Q: The target is a Late embryogenesis abundant protein LEA-2 subgroup domain-containing protein from Juglandaceae.

Target sequence: MLVSFMTLCGIISTFAWFTFKSKDPTLSIDALSLPTFDTSNSTLTATYDVCLTFHNPNDVLKLDFEEMEVFVFYKRHYAFAGSTMESFGMDAKETKSLNATLGKIGAHWTWEESVLEEIRGDRKKGTVGFDFLIRETVIFKGPWWLWWKGKETMAHYCSNLEVRFVNATDVGRLIRKRGHSAPKCHEVCMSCRDQIL

Starting minibinder: DSELAREIYEGLRKQYEKQKKKAGDDPEKKKKLDMIARAMATLASPGPLARKLSRMLDSGFFLFFLFFYFFFFFPLN

Co-folded model of the target and the binder:
């Protein structure tokens, strides 16, 4: 009775410890280009080529990414496009870069003229800012000596990605001012509090 | 992060309602509405503590905990 209780408590404690010590992946956007960007005729037709970089900060846990979706936003209020990404896996401490294309040529949105005038104004100034929201379902897999898995869905938000256009017909490209490394995207959720463990 | 997520969610909700009023039975517009709905659902994801609890349930930890509860807190009565 007592020995069995101690053994089972030890097993539970080990699982709980790995669960609460698991670290979420980190994400940044390394590159962004807009091969197509047209605001004619009360529609927005744009293509977004984005390079996402994921990092697994766990020492022993592997990650599998499933059901990934990327959304592009303007001014935090307007979702312009979304696309799915293929599943992939990451080993412990691994960094991977993946490409996604959003807003296929020929796909377009009908927008209020006020929104279109705002984005046209930004285009005339030479730069247009975009935000990205990335949803991922992550499977945390233990090593061979620990038969443990955890699954959860999380989201990251990347703010203020400024894209420069050289002229009215040119491809837009992300501005990387002052040689700084790409900032990391932030995890977002509506029910988040400042939880400090 | 929660303030940012709420701001984004409210923007998406307004966009969804506007596009819903304009949408007919056009499959293209329904696809775009579904995209907005998925983004809103993403922002409603559970927080870090709730996610860790979900990890324990997905790993089968909850079933082991129920066994311990029956064996150690409700002995064979």
């Amino acid at each position: 009775m007592l020995v069995s209780f101690m053994t089972l408590c030890g097993i539970i404690s080990t699982f709980a410890w790995f669960t609460f010590k698991s670290k979420d992946p980190t994400l940044s956007i390394d590159a962004l280009s807009l091969p197509t960007f047209d605001t004619s005729n009360s529609t927005l037709t744009a293509t977004y080529d984005v390079c996402l970089t994921f990092h697994n900060p766990n020492d022993v846990l592997k990650l599998d990414f499933e059901e990934m979706e990327v959304f592009v936003f303007y001014k935090r209020h307007y979702a312009f496009a979304g696309s799915t990404m293929e599943s992939f896996g990451m080993d412990a401490k691994e960094t991977k870069s993946l490409n996604a294309t959003l807003g296929k040529i020929g796909a377009h949105w009908t927008w209020e003229e006020s929104v279109l005038e705002e984005i046209r104004g930004d285009r005339k100034k030479g730069t247009v800012g975009f935000d990205f929201l990335i949803r991922e379902t992550v499977i945390f897999k233990g090593p061979w000596w620990l038969w443990w898995k955890g699954k959860e869905t999380m989201a990251h938000y990347c703010s203020n990605l400024e894209v420069r256009f050289v002229n009215a017909t040119d491809v837009g490209r992300l501005i990387r001012k002052r040689g700084h490394s790409a900032p990391k995207c932030h995890e977002v959720c509506m029910s988040c509090r400042d939880q400090i463990l | 992060d929660s303030e940012l997520a709420r701001e984004i969610y409210e923007g998406l909700r307004k966009q969804y309602e506007k596009q819903k009023k304009k949408a007919g039975d056009d499959p293209e517009k329904k696809k775009k509405l579904d995209m907005i709905a998925r983004a809103m659902a993403t922002l409603a994801s559970p927080g870090p503590l709730a996610r860790k609890l979900s990890r324990m349930l997905d790993s089968g930890f909850f079933l082991f905990f129920l066994f311990f509860y029956f064996f150690f807190f409700f002995p064979l009565n």

A: Every structure and binding outcome here is computed rather than measured.

Q: Are the binder substitutions K32->R and K52->A predicted to strengthen or weaken binding?

A: Neither; predicted binding stays about the same, so the parent sequence, the best design so far, is unchanged. Both positions lose hydrogen bonds to the target backbone but still rest against target W109 and F20, respectively, suggesting those bonds are dispensable.

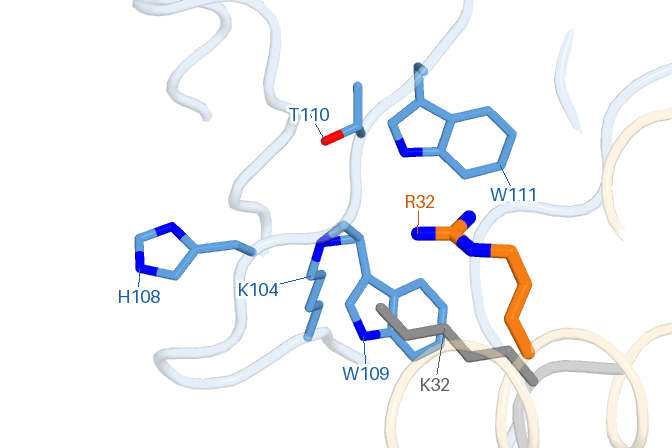
K32->R near target H108 and W109, with the old side chain gray, the new one orange and target residues blue. Throughout, dashed lines are the polar contacts of just the one model drawn; the text follows the consensus of the predictions, so the two can differ.

Q: Is L43->Y with F72->L a favourable change?

A: No, it is predicted to be unfavourable and is dropped. Binder L43 lies against target L133 and shares a backbone hydrogen bond with M190, while binder F72 has no steady partner. Tyrosine may be too bulky at 43, but the variant cannot be placed reliably, leaving the cause uncertain.

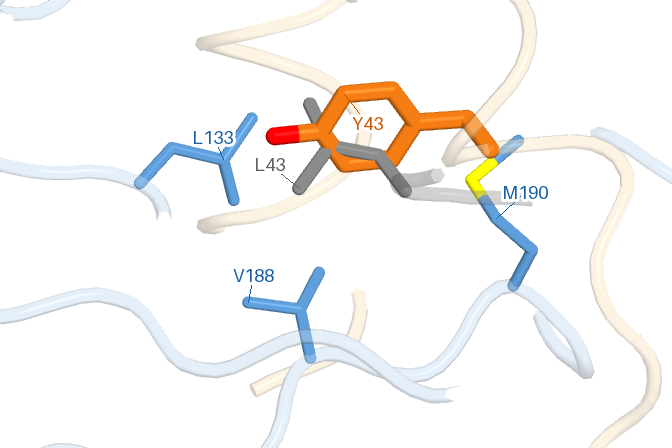
L43->Y beside target L133, V188 and M190.

Q: With S45->F, P48->A, K52->E and D58->P, would the complex be more or less stable?

A: About equally stable in the prediction, so none is kept. The pose shifts: binder F45 covers target T153, M154, A155 and C189, A48 meets target C192, and P58 reaches target W148. Lost hydrogen bonds from binder positions 52 and 55 may offset that packing.

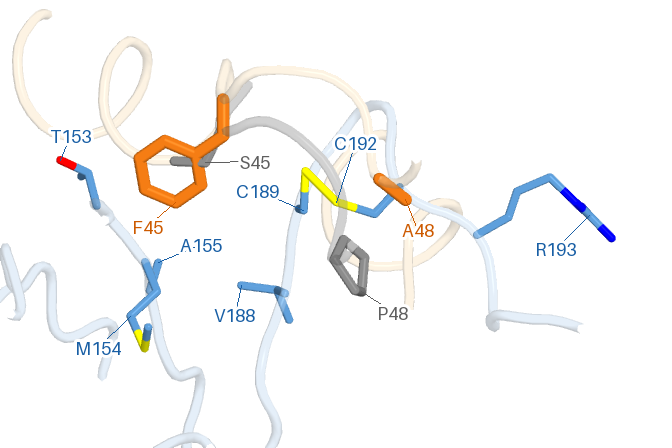
S45->F and P48->A near target T153, M154, C189 and C192.

Q: In what direction, if any, would S45->Q with F72->L move binding?

A: Predicted binding stays put, as does the parent sequence. Binder Q45 settles against target T153, which serine only grazes, and position 72 remains uninvolved.

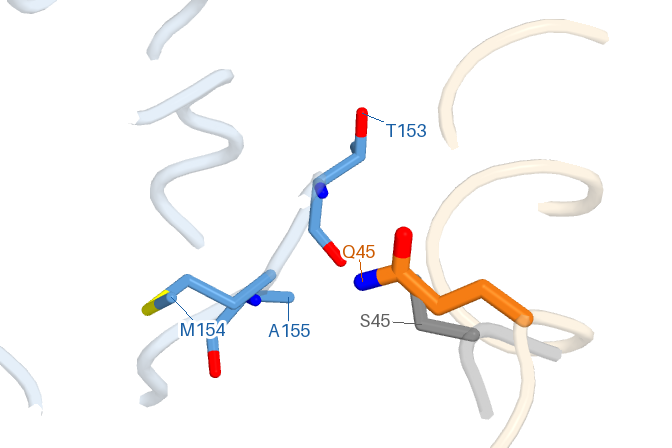
S45->Q beside target T153, M154 and A155.

Q: Do R6->K, K32->Q, S54->R and M56->Q hurt binding?

A: No, they are predicted to help, and all four enter the parent sequence. In a shifted pose, binder Q32 hydrogen-bonds to target W109, replacing lysine's bond to the H108 backbone. Binder position 56 leaves target A16 and T19 for K21, and its backbone bonds to target W17. Binder K6 loses arginine's hydrogen bond to target M190, and R54 has no lasting contact. The new bonds may contribute, but this step isolates neither.

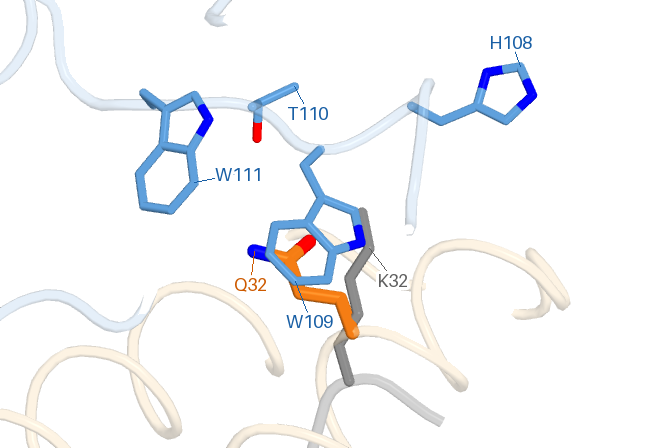
K32->Q near target H108 and W109.

Q: Would you expect L66->F with F67->N to destabilise the complex?

A: No, modelled stability is about the same, and neither is retained. Binder position 67 trades packing against target C9 for a hydrogen bond to S13, plausibly an even exchange. Position 66 only brushes the target either way.

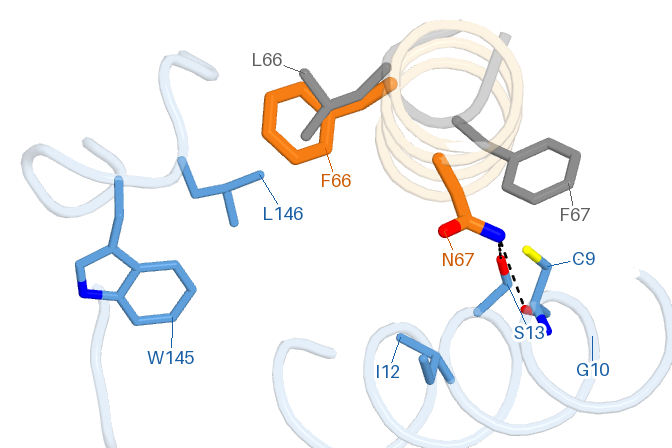
F67->N and L66->F near target C9, S13, W145 and L146.

Q: Should Q19->N with F71->N strengthen or weaken binding?

A: Neither, by prediction, so the parent sequence stands. The shorter binder N19 loses only a glancing contact with target T110. Binder N71 stays against target F5 and exchanges M6 for C9, so an aromatic ring seems optional there.

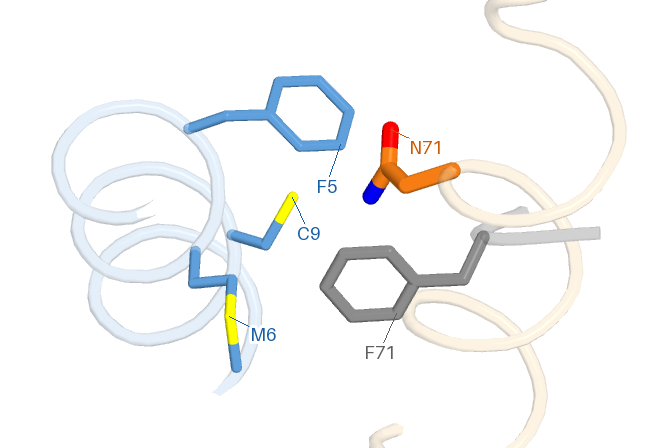
F71->N beside target F5, M6 and C9.

Q: Is Q19->M with F74->V favourable?

A: It is computed to be neutral and is not kept. Binder M19 lies against target W109 and T110, but binder M35 loses its contact with that tryptophan, perhaps cancelling the gain. Position 74 has no steady partner.

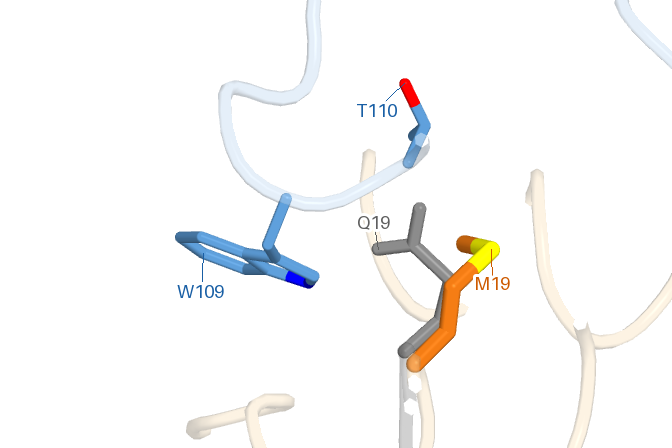
Q19->M beside target W109 and T110.

Q: Would Q32->F with Q56->M make the complex more or less stable?

A: More stable in the prediction, and both join the parent sequence. The pose shifts, and binder F32 nestles among target F71, A79, A81, I105, G106 and W109, where glutamine contacts just W109. Binder position 56 moves from target W17 and K21 to F15 and T19. Burying a ring in a nonpolar pocket is a plausible explanation, although the two substitutions are not separated.

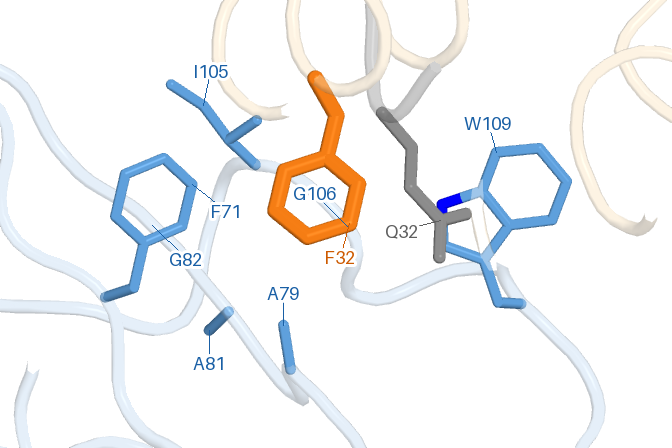
Q32->F among target F71, A79, I105 and W109, with the old binder laid onto the new pose.

Q: Which way, if any, would M56->L with F62->Y move binding?

A: Predicted binding holds level, and neither carries forward. Binder L56 keeps methionine's contacts with target F15 and T19 and adds A16, while binder position 62 loses its hold on target F15.

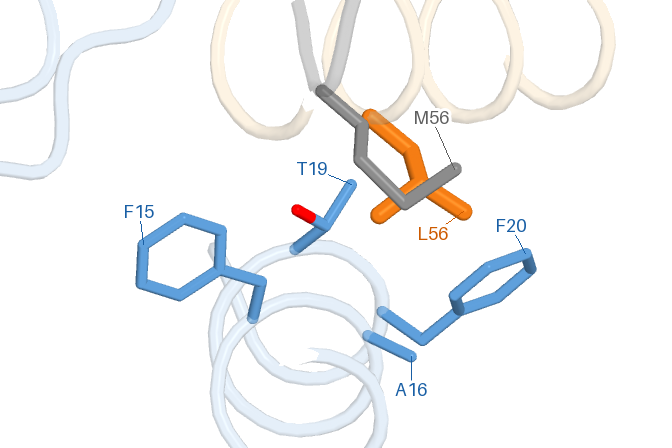
M56->L beside target F15, A16 and T19.

Q: Does R55->V with D58->Y hurt binding?

A: No, predicted binding is essentially unchanged, and the parent sequence stays. Binder position 55 gives up its partners, including salt bridges to target D24 and E152, for contact with T19. Binder R51 also loses its bridges to target D24 and E187, and Y58 finds no steady partner. Binder P48 and L63 gain some packing, but the contacts do not readily explain why such losses are tolerated.

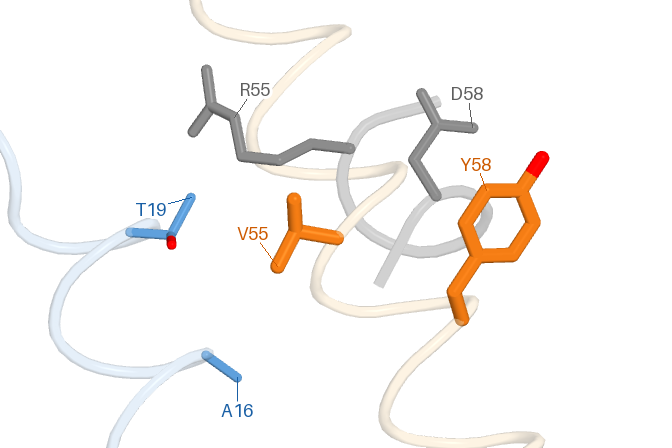
R55->V and D58->Y with target A16 and T19, the old binder laid onto the new pose.

Q: Would you expect M56->Q with F65->S to destabilise the complex?

A: No, it is predicted to be stabilised, and both are adopted. Binder Q56 leaves target F15 and T19, rests against W17 and hydrogen-bonds to the backbones of W17 and F20. Binder D58 gains a hydrogen bond to target W148, while position 65 has no steady contact before or after. An amide suits exposed backbone, but serine may contribute indirectly. Since an earlier improving step removes Q56, any benefit from it may depend on context or be outweighed there by F32.

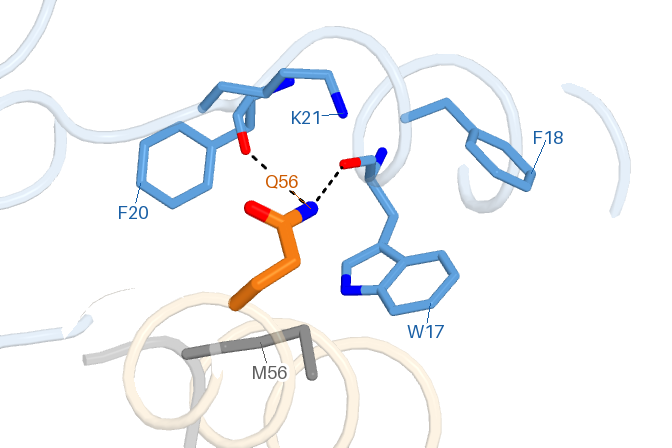
M56->Q near target W17 and F20, with the old binder laid onto the new pose.

Q: Is M40->I with P75->F predicted to strengthen or weaken binding?

A: Neither; expected binding is about the same, so both are left out. Binder F75 reaches target L2 without evident benefit, and position 40 stays out of the interface.

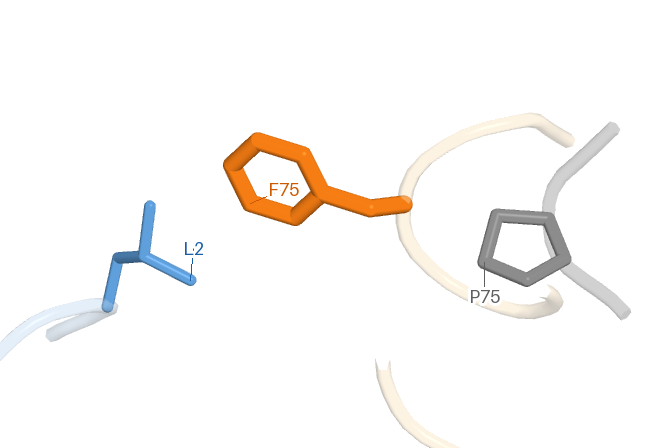
P75->F near target L2, with the old binder laid onto the new pose.

Q: Are R38->E, R51->M, L53->I and F70->R favourable together?

A: No, they are predicted to be unfavourable and are discarded. Binder position 51 loses its salt bridges to target D24, E152 and E187, and its packing against M154. Binder E38 pairs with target R135 but sits near the like-charged E69, reversing arginine's situation. Binder I53 and R70 make no steady contact. Leaving the acidic patch may be the main cost, though no substitution is isolated.

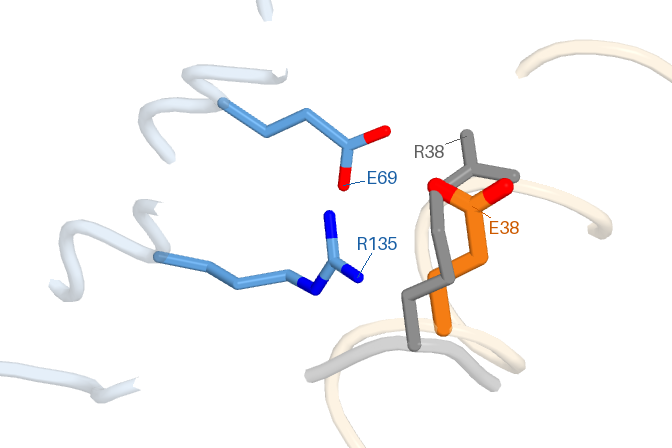
R38->E beside target E69 and R135.

Q: With F32->R and L49->E, would the complex be more or less stable?

A: Less stable in the prediction, so the parent sequence stands. Binder R32 keeps only target W109 from the pocket that phenylalanine fills, while position 49 loses a faint contact with target Q195. A charged side chain probably suits that nonpolar pocket poorly, although E49 may share the blame.

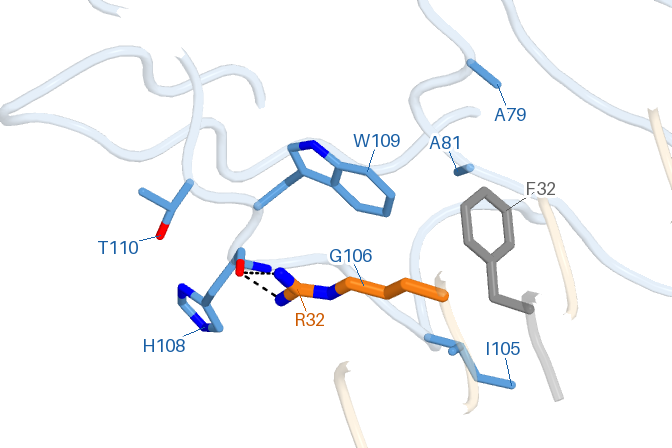
F32->R near target A79, A81, I105 and W109.

Q: In what direction, if any, would K29->L with F62->M move binding?

A: Computed binding stays put, and neither is kept. Binder L29 leans on target W109 as lysine does. Binder M62 retains target W148 but loses L146 and W147, and binder D58 loses its hydrogen bond to that loop, apparently at little cost.

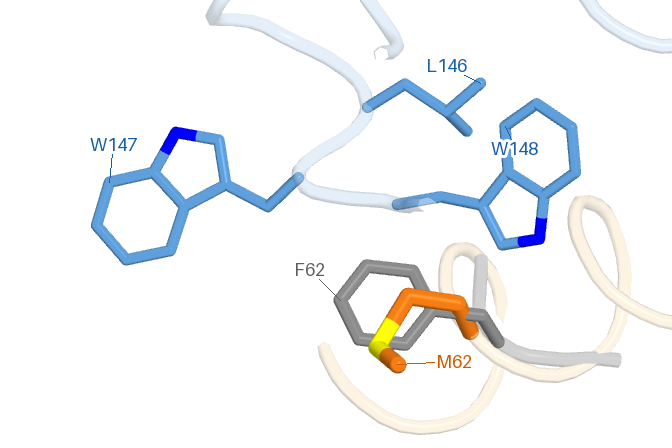
F62->M beside target L146, W147 and W148.

Q: Which design is best overall?

A: The parent sequence from the M56->Q and F65->S step, which is predicted to bind far better than the start, with a confidently modelled interface. In all, it carries R6->K, K32->F, S54->R, M56->Q and F65->S.

Final sequence: DSELAKEIYEGLRKQYEKQKKKAGDDPEKKKFLDMIARAMATLASPGPLARKLRRQLDSGFFLFSLFFYFFFFFPLN

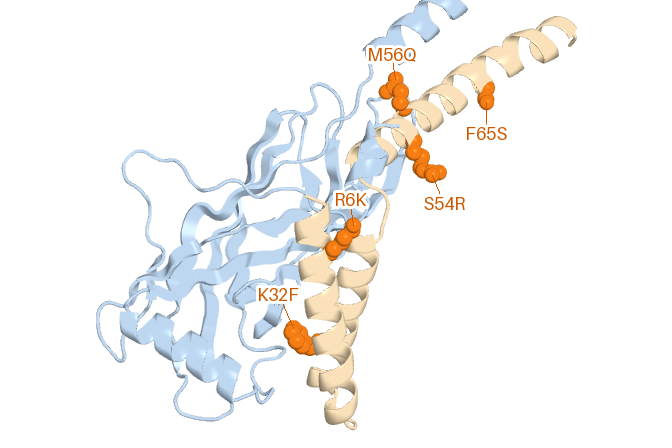
The final complex, with the target pale blue, the binder pale orange and side chains that differ from the start as orange spheres.

Q: What does this target want from a binder?

A: The predictions favour phenylalanine at binder position 32, in the pocket around target F71, I105 and W109. Alongside it, they favour glutamine at 56 for the backbone of target W17 and F20, and arginine at 51 for the acidic patch around target E152. All are inferences from combined substitutions.

The modelled interface also rests on nonpolar binder L4, I8 and L12 along target F73 and Y157, and on binder E7 and K18 pairing with target R76 and E112, though no step varies them. Binder L43 sits against target V188 and M190.

The predictions argue against combinations that replace F32 with a charged residue, enlarge L43 to tyrosine, or remove the arginines at 38 and 51. Extra packing at binder positions 19, 45 or 75 brings no evident gain.